# Substitutions in a minibinder against a GatB/YqeY domain-containing protein

The target was a GatB/YqeY domain-containing protein from a Paceibacterota bacterium.

Target sequence: MSLQEQLMDEMKTAMKAKDLVRLNIIRLIRSEVKNFEIDHGLADDPTVEKLIKKMLNQQLDALEDFKKAGREDLINEAEAEIKVLKSYLPEQVSDQELEKFIQEFVNKSDLKDFGPLMGKITKELAAKADGSRVATMLKKVLAN

Starting binder sequence: MSLREEVYARGLKFLESFPGISDRGAREFVRRFIRKYEDESGFSIPARMVAFRREFLRFLDELQ

Folding the sequences together gives this model.
């Protein structure tokens, strides 16, 4: 089942349950995907996850403004929306888990160079760790 | 580009995903939103766009 199919199914469930926060977040995700597809063609699951992560970052930026303004109503709405957005992203590995995985991967691999290792590690972790985090940790491991 | 101009441009771009709204209708909605939020000083573009998208979804639901 694709992520877009999951989102459609969960939209129907949210409608029946009158879960307005989840329903509206799904409507916004589907809108973002539609805008992407107008320009780029069909969005696959990794692309949809990137769009969801982009939306999540926008909501986190908005939350900071709402906190500065002391607008508790807007804070509560943003936090509920952020929780729903996170539910569609893979659980992220901790820094400790990431370091352990990378160290073990390097120890088992015949590859010693950053580029080839980065490619294989990123493929193995997929969306569970941001590429920036992976790159930073791999550089740390290779320096030692 | 001013804050109003940025919100106007981003609002119109968001509305492109909703082909049932005419170009005239989209511009009118964005202008009305900008007027409504003129007094919300201190909010960045992300915060304004979050509010914009919520307002539009409420608007669509009221048309039902």
């Amino acid at each position: 089942m694709s992520l877009q199919e999951q989102l459609m199914d969960e939209m129907k469930t949210a409608m029946k349950a009158k879960d307005l926060v989840r329903l509206n977040i799904i409507r916004l995700i589907r809108s973002e995907v539609k805008n992407f597809e107008i320009d780029h063609g069909l969005a696959d699951d990794p692309t949809v996850e990137k769009l969801i992560k982009k939306m999540l970052n926008q909501q986190l930026d908005a939350l900071e403004d709402f906190k500065k303004a002391g607008r508790e109503d807007l804070i509560n709405e943003a936090e509920a929306e952020i929780k729903v957005l996170k539910s569609y992203l893979p659980e992220q590995v901790s820094d400790q888990e990431l370091e352990k995985f990378i160290q073990e991967f390097v120890n088992k691999s015949d590859l010693k160079d950053f580029g080839p290792l980065m490619g294989k590690i990123t493929k193995e972790l997929a969306a569970k760790a941001d590429g920036s985090r992976v790159a930073t940790m791999l550089k740390k491991v290779l320096a030692n | 580009m001013s804050l109003r101009e940025e919100v106007y441009a981003r609002g119109l771009k968001f509305l492109e995903s909703f082909p049932g709204i005419s170009d005239r209708g989209a511009r009118e909605f964005v202008r009305r939103f900008i007027r409504k939020y003129e007094d919300e000083s201190g909010f960045s573009i992300p915060a304004r766009m979050v509010a914009f998208r919520r307002e539009f979804l409420r608007f669509l639901d009221e048309l039902q």

All structures and binding effects described here were computed, and none was measured.

## The binder loops and helix 1

Variant 1 introduced F18L, S44A and A47V into the starting binder, the initial reference, and ranked far lower. In the reference, binder loop residues F18 and S44 had packed on target S31 and hydrogen-bonded to target D65, respectively, while A47 of helix 3 lay against target A62, D65 and F66. The variant could not be placed reliably. Loss of the serine hydroxyl or crowding by the branched valine may have contributed.

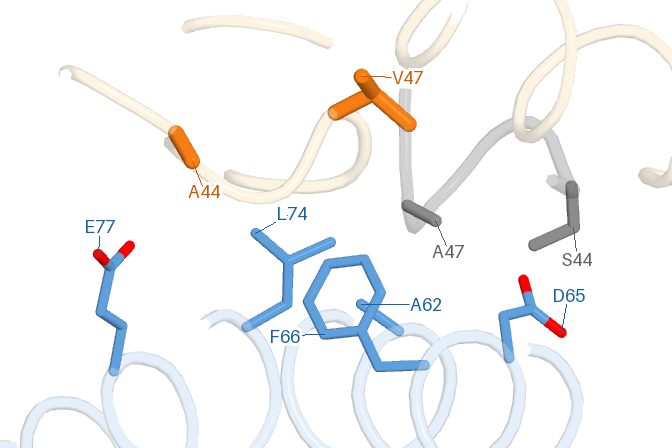
A47V and S44A near target A62, D65 and F66, with old side chains in gray, new ones in orange and target residues in blue. Dashes in these pictures mark polar contacts in a single prediction; the text follows the consensus of the predictions, so the two can differ.

Variant 2, with S17L, S44N and L57Y, was predicted to impair binding severely. Binder S17 in helix 1 had hydrogen-bonded to target S31, which a leucine side chain cannot do. Binder L57 had rested on target N24 and L28, where tyrosine may have been too large, and asparagine changed the reach of the polar group facing target D65. No dependable complex emerged to distinguish these explanations.

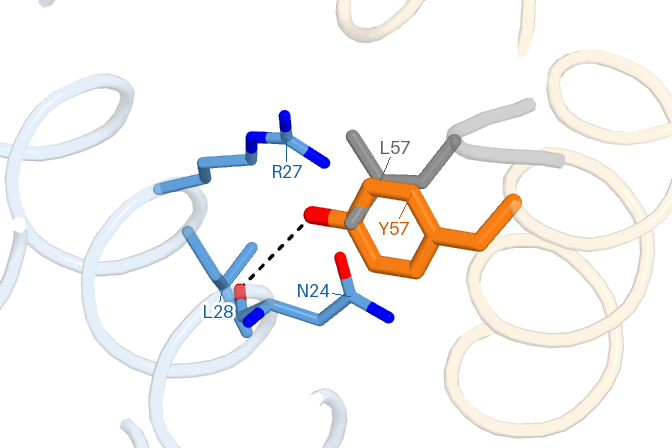
L57Y beside target N24, R27 and L28.

Variant 3 combined Y8F, K13P and L63A and was inferior by the score. Binder positions 8 and 63 had no persistent target contact before or after, and position 13 only grazed the target. Binder P46 lost its packing on target D61, although other contacts appeared, including a salt bridge from binder R58 to target E77. The contacts gave no clear explanation, but proline lacks a backbone amide hydrogen and may have disturbed helix 1.

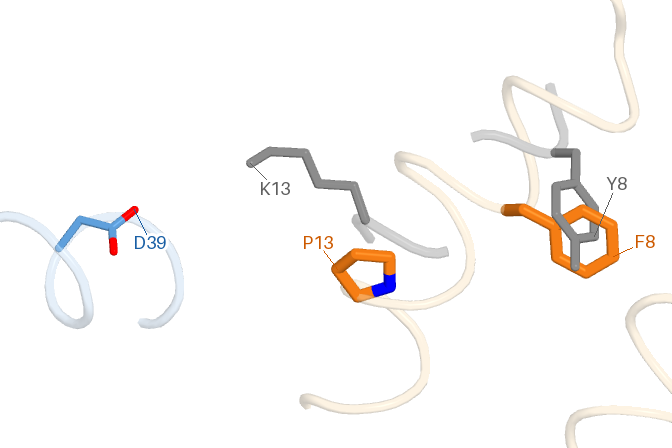
K13P and Y8F, shown with target D39.

Variant 4 carried K13I, E16K and F18Y and ranked much lower than the reference. Binder K13 and E16 had only brushed the target around N35, whereas F18 had packed on target S31. The substitutions rearranged the charges on helix 1 and added a hydroxyl to the loop's aromatic ring. With the binding mode left uncertain, the cause was unresolved.

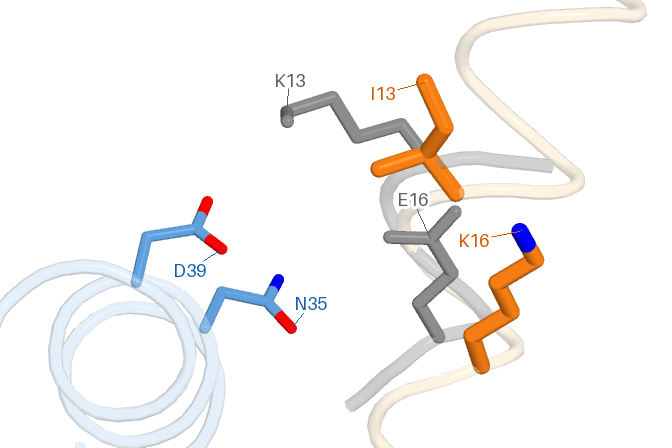
K13I and E16K near target N35 and D39.

## The contact face of binder helix 3

In variant 5, R53S, L57N and L60I were predicted to impair binding greatly. Binder R53 and L57 had both packed on target L28, while L60 lay at the fringe near target R27. No reliable pose was obtained. Serine and asparagine are small and polar, so they probably covered the target leucine poorly.

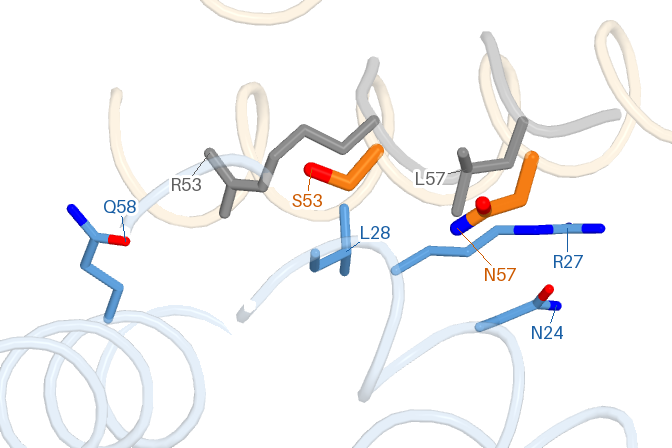
L57N and R53S with target N24, R27, L28 and Q58.

Variant 6, comprising S17K, P46S and A47L, was far inferior by the score. Binder S17 had hydrogen-bonded to target S31 and N35, P46 had rested on target D61, and A47 had faced target A62, D65 and F66. The variant had no well-defined placement. One plausible reason is that leucine needed more room than the close approach at position 47 allowed.

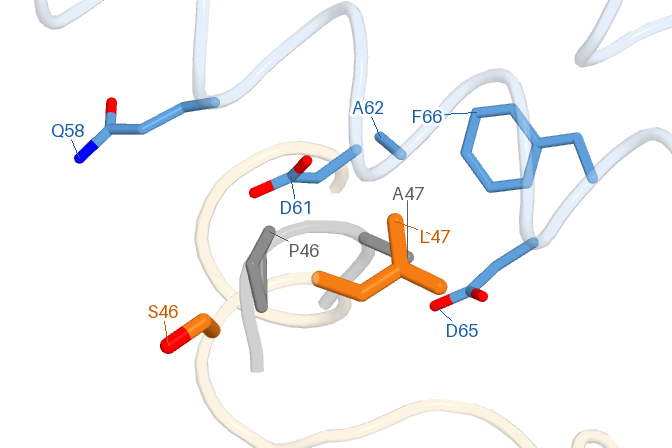
A47L and P46S alongside target Q58, D61, A62, D65 and F66.

Variant 7 introduced A47I, V50I and R53Q, all in helix 3, and ranked far lower. Binder A47 and V50 had shared the surface formed by target A62 and F66, and R53 had covered target L28. No credible complex was modelled. Enlarging side chains on successive helical turns may have held the helix away from the target.

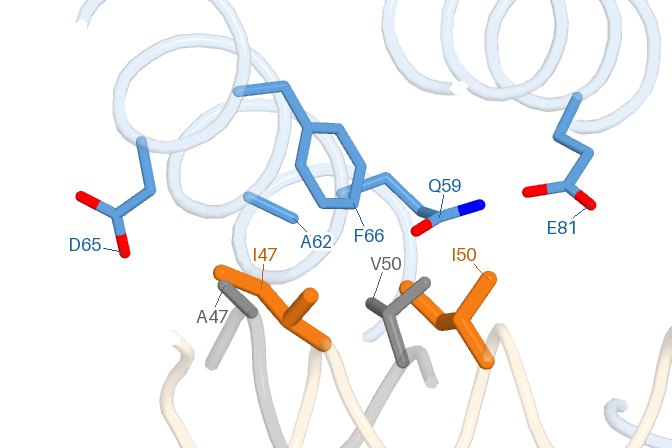
A47I and V50I facing target Q59, A62, D65 and F66.

Variant 8 combined V30A, V50L and R53K and was predicted to improve binding. Binder L50 packed on target Q59 and F66 but lacked valine's contact with A62. Binder K53 preserved the packing on target L28, consistent with lysine and arginine both having long aliphatic stems, and position 30 in helix 2 remained outside the interface. Elsewhere, binder F43 gained packing on target D65, and binder E40 lost its salt bridge to target R71. These mixed changes singled out no substitution. All three were carried forward in the new reference.

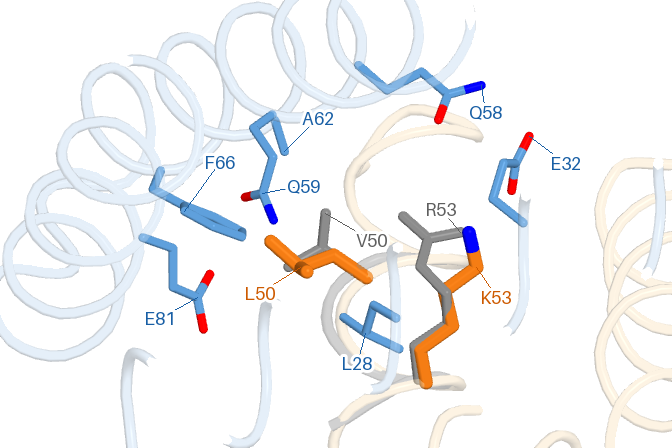
V50L and R53K among target L28, Q59, A62 and F66.

## The salt bridges of binder helix 3

Variant 9, with S17K, P46T and D61N, ranked lower than this reference. Binder K17 packed on target N35 without serine's hydrogen bonds, and T46 touched target Q58 but no longer target D61. At binder position 61, the salt bridge to target R27 became a hydrogen bond. Binder K13 also lost the bonds it made in the reference to target N35 and D39, while binder R58 gained a salt bridge to target E77. Removing the charge opposite target R27 was one plausible cost.

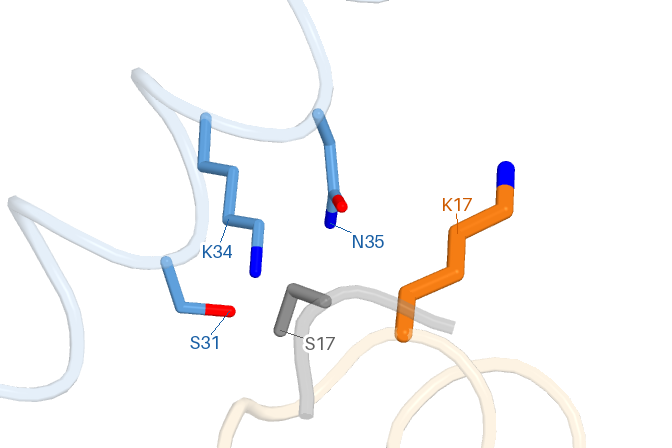
S17K next to target S31, K34 and N35.

Variant 10 carried F43I, R54E and L57V and was predicted to impair binding severely. Binder F43 had spread over target D65, F66, A69 and L74, and binder R54 had formed salt bridges with target E77 and E81. The variant's position could not be established. Glutamate at 54 would be expected to repel those acids, while the smaller residues at 43 and 57 probably reduced packing.

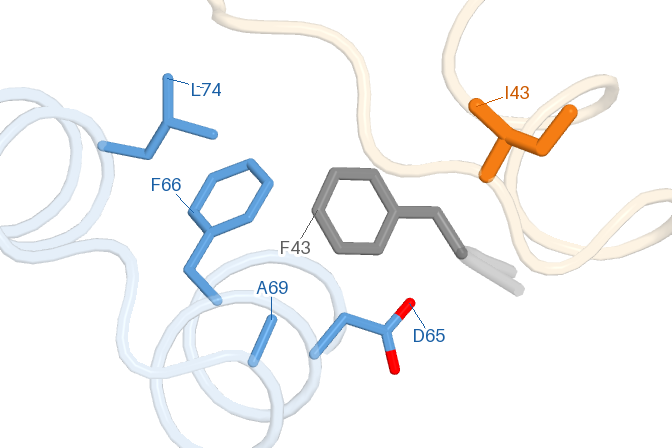
F43I, laid onto the reference pose, with target D65, F66, A69 and L74.

In variant 11, E16G, R54K and D61G gave a design that was inferior by the score. Binder K54 retained the salt bridges to target E77 and E81 but not arginine's packing on E77, and G61 no longer engaged target R27. Binder position 16 stayed peripheral, though nearby K13 and S17 lost bonds to target D39 and N35, respectively. A new salt bridge from binder K53 to target E32 apparently did not compensate. The flexible glycines may also have destabilized their helices.

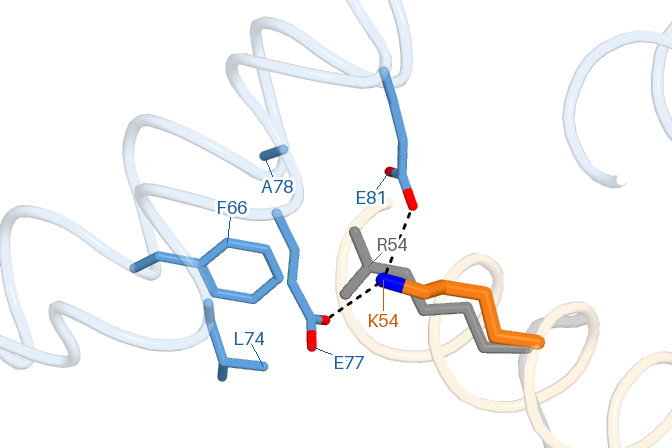
R54K near target L74, E77, A78 and E81.

## The binder loop opposite target D65 and F66

Variant 12 combined F43L, S44L and R54V and ranked far below the reference. The substitutions removed the binder's aromatic ring beside target F66, its hydroxyl beside target D65 and its positive charge opposite target E77 and E81. No trustworthy pose remained, suggesting that aliphatic side chains could not stand in for this set of interactions.

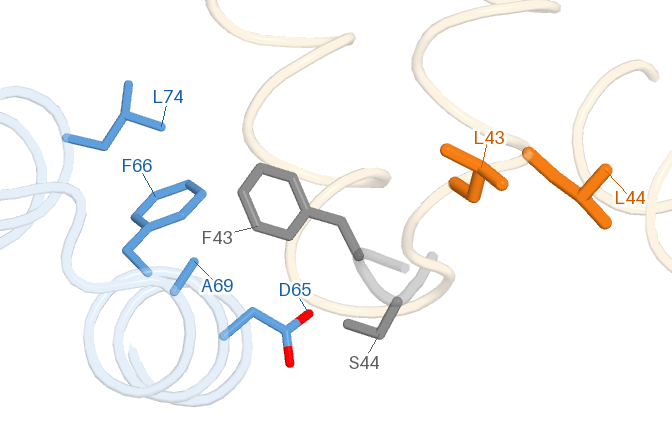
F43L and S44L, superimposed on the reference pose, beside target D65, F66, A69 and L74.

Variant 13, containing F14I, F43L and L60M, was greatly inferior by the score. Binder F14 had packed on target L28 and F43 on the patch around target F66, whereas L60 had scarcely reached target R27. Although all three positions stayed hydrophobic, the complex was not modelled with confidence. The broad, flat shape of one or both phenylalanines may therefore have mattered.

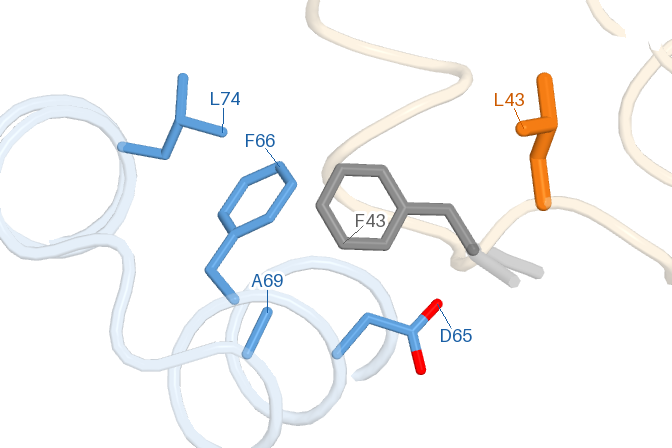
F43L, overlaid on the reference pose, against target D65, F66, A69 and L74.

Variant 14 introduced S17R, F43Y and L60F and was predicted to impair binding strongly. Binder R17 exchanged serine's contacts with target S31 and K34 for packing on N35 and I38 and a salt bridge to D39, and it hydrogen-bonded to target N35. However, the binder shifted, its Y43 lacked the contact with target L74, and its K13 and F18 lost their interactions. Binder F60 remained marginal. The new polar contacts may have come at the expense of the overall fit.

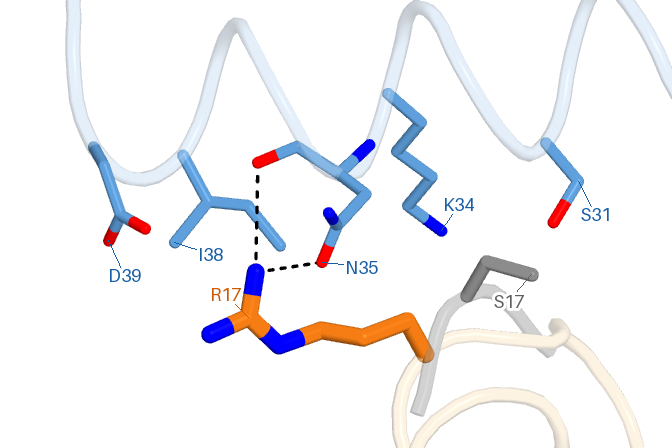
S17R with target S31, K34, N35, I38 and D39.

Variant 15, with E16R, F43L and S44L, ranked much lower. Binder E16 had made only glancing contact, so the likelier cause lay in the loop that had packed around target F66 and hydrogen-bonded to target D65. As with the other variants containing F43L, no reliable placement was found, although that substitution was never tested alone.

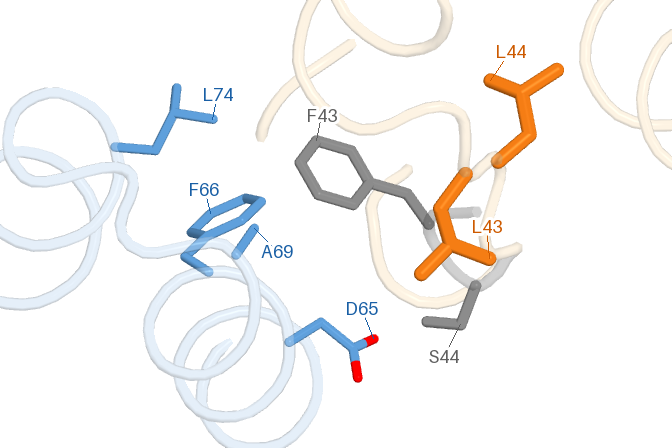
F43L and S44L near target D65, F66, A69 and L74.

## Binder helix 1 and the first turns of helix 3

Variant 16 carried K13H, A47L and R54V and was far inferior by the score. Binder K13 had paired with target D39, and R54 with target E77 and E81. Mostly neutral histidine and nonpolar valine are poor partners for these acids, and leucine at 47 may again have crowded target A62, D65 and F66. The modelled complex was too uncertain to confirm either effect.

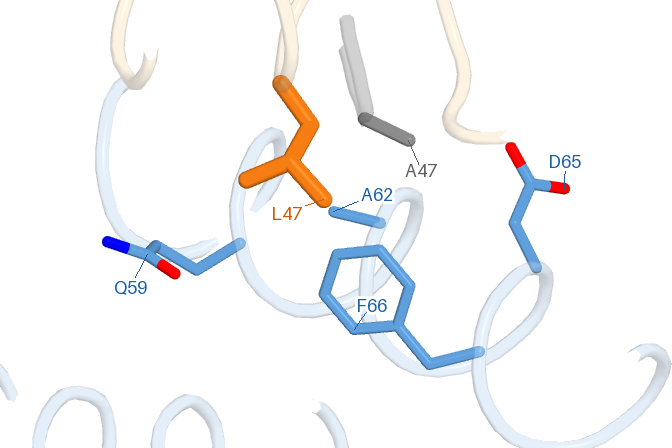
A47L, placed on the reference pose, with target Q59, A62, D65 and F66.

In variant 17, E16W, P46F and L50Q were predicted to impair binding greatly. Binder W16 made no lasting contact, and F46 reached the same target residues as proline, Q58 and D61. Binder Q50 hydrogen-bonded to target Q59 but lost the packing on F66, and helix 1 lost contacts with target K34, N35 and D39. A polar amide may have been a poor match for the partly hydrophobic surface opposite position 50.

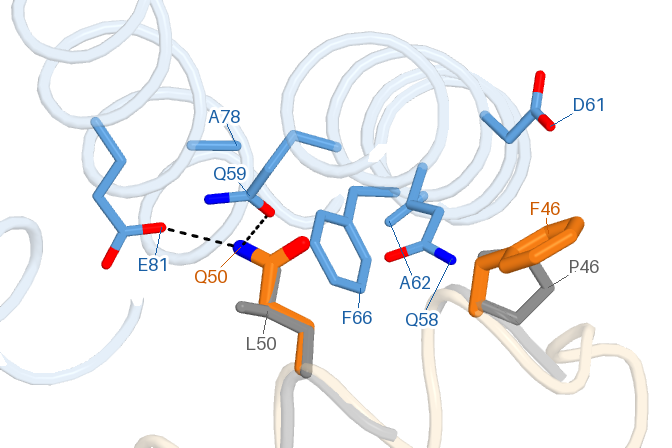
L50Q and P46F facing target Q58, Q59, D61, A62 and F66.

Variant 18 combined S17K, P46T and L50V and ranked higher, becoming the reference. Binder K17 kept only the hydrogen bond to target S31, T46 packed on target Q58, and the restored V50 touched target Q59 and A62 rather than Q59 and F66. Salt bridges formed from binder E40 to target R71 and from binder R58 to target E77, while binder K13 and F18 lost their contacts. S17K and P46T had also appeared in the lower-ranked variant 9, so the difference presumably lay in keeping binder D61, restoring V50, or both.

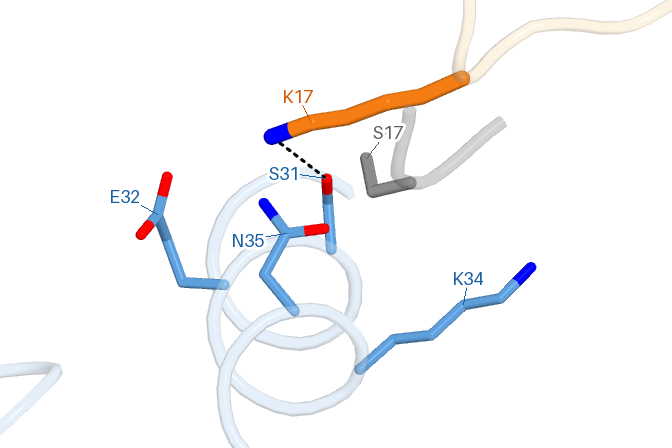
S17K beside target S31, E32, K34 and N35.

## The interface as a whole

Variant 18 was the best design overall and ranked far higher than the starting binder, with a confidently predicted interface. It differed from the start by S17K, V30A, P46T and R53K.

Final binder sequence: MSLREEVYARGLKFLEKFPGISDRGAREFARRFIRKYEDESGFSITARMVAFKREFLRFLDELQ

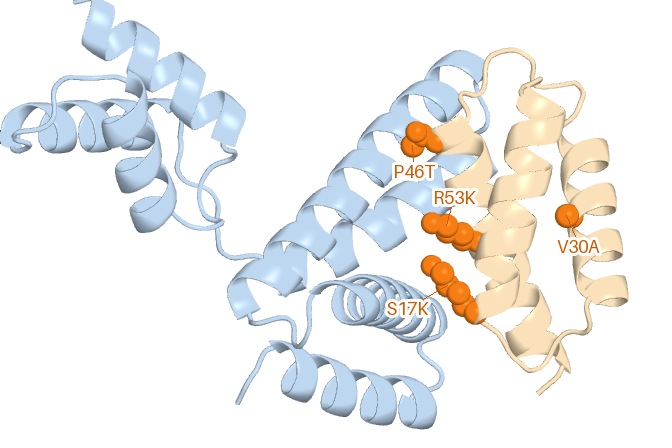
The final complex, with the target in pale blue, the binder in pale orange and the side chains that differ from the start as orange spheres.

Because substitutions always came in groups, the preferences at single positions are inferences. Around target A62, D65, F66 and L74, the predictions favored a binder with phenylalanine at 43, a small hydrogen-bonding serine at 44 and alanine at 47, supported by valine or leucine at 50 next to target Q59. Over target L28, they favored phenylalanine at 14, leucine at 57 and a long lysine or arginine at 53. They also favored complementary charges, chiefly binder R54 opposite target E77 and E81 and binder D61 opposite target R27, with binder E40 and R58 adding salt bridges in the best design. Binder position 17 accommodated serine or lysine, and position 46 proline or threonine.

The predictions disfavored designs that enlarged binder A47, replaced F43, S44 or L57, made position 50 polar, removed the charge at 54 or 61, or put proline or glycine within helix 1. New polar contacts at the edge of the interface did not by themselves ensure better predicted binding.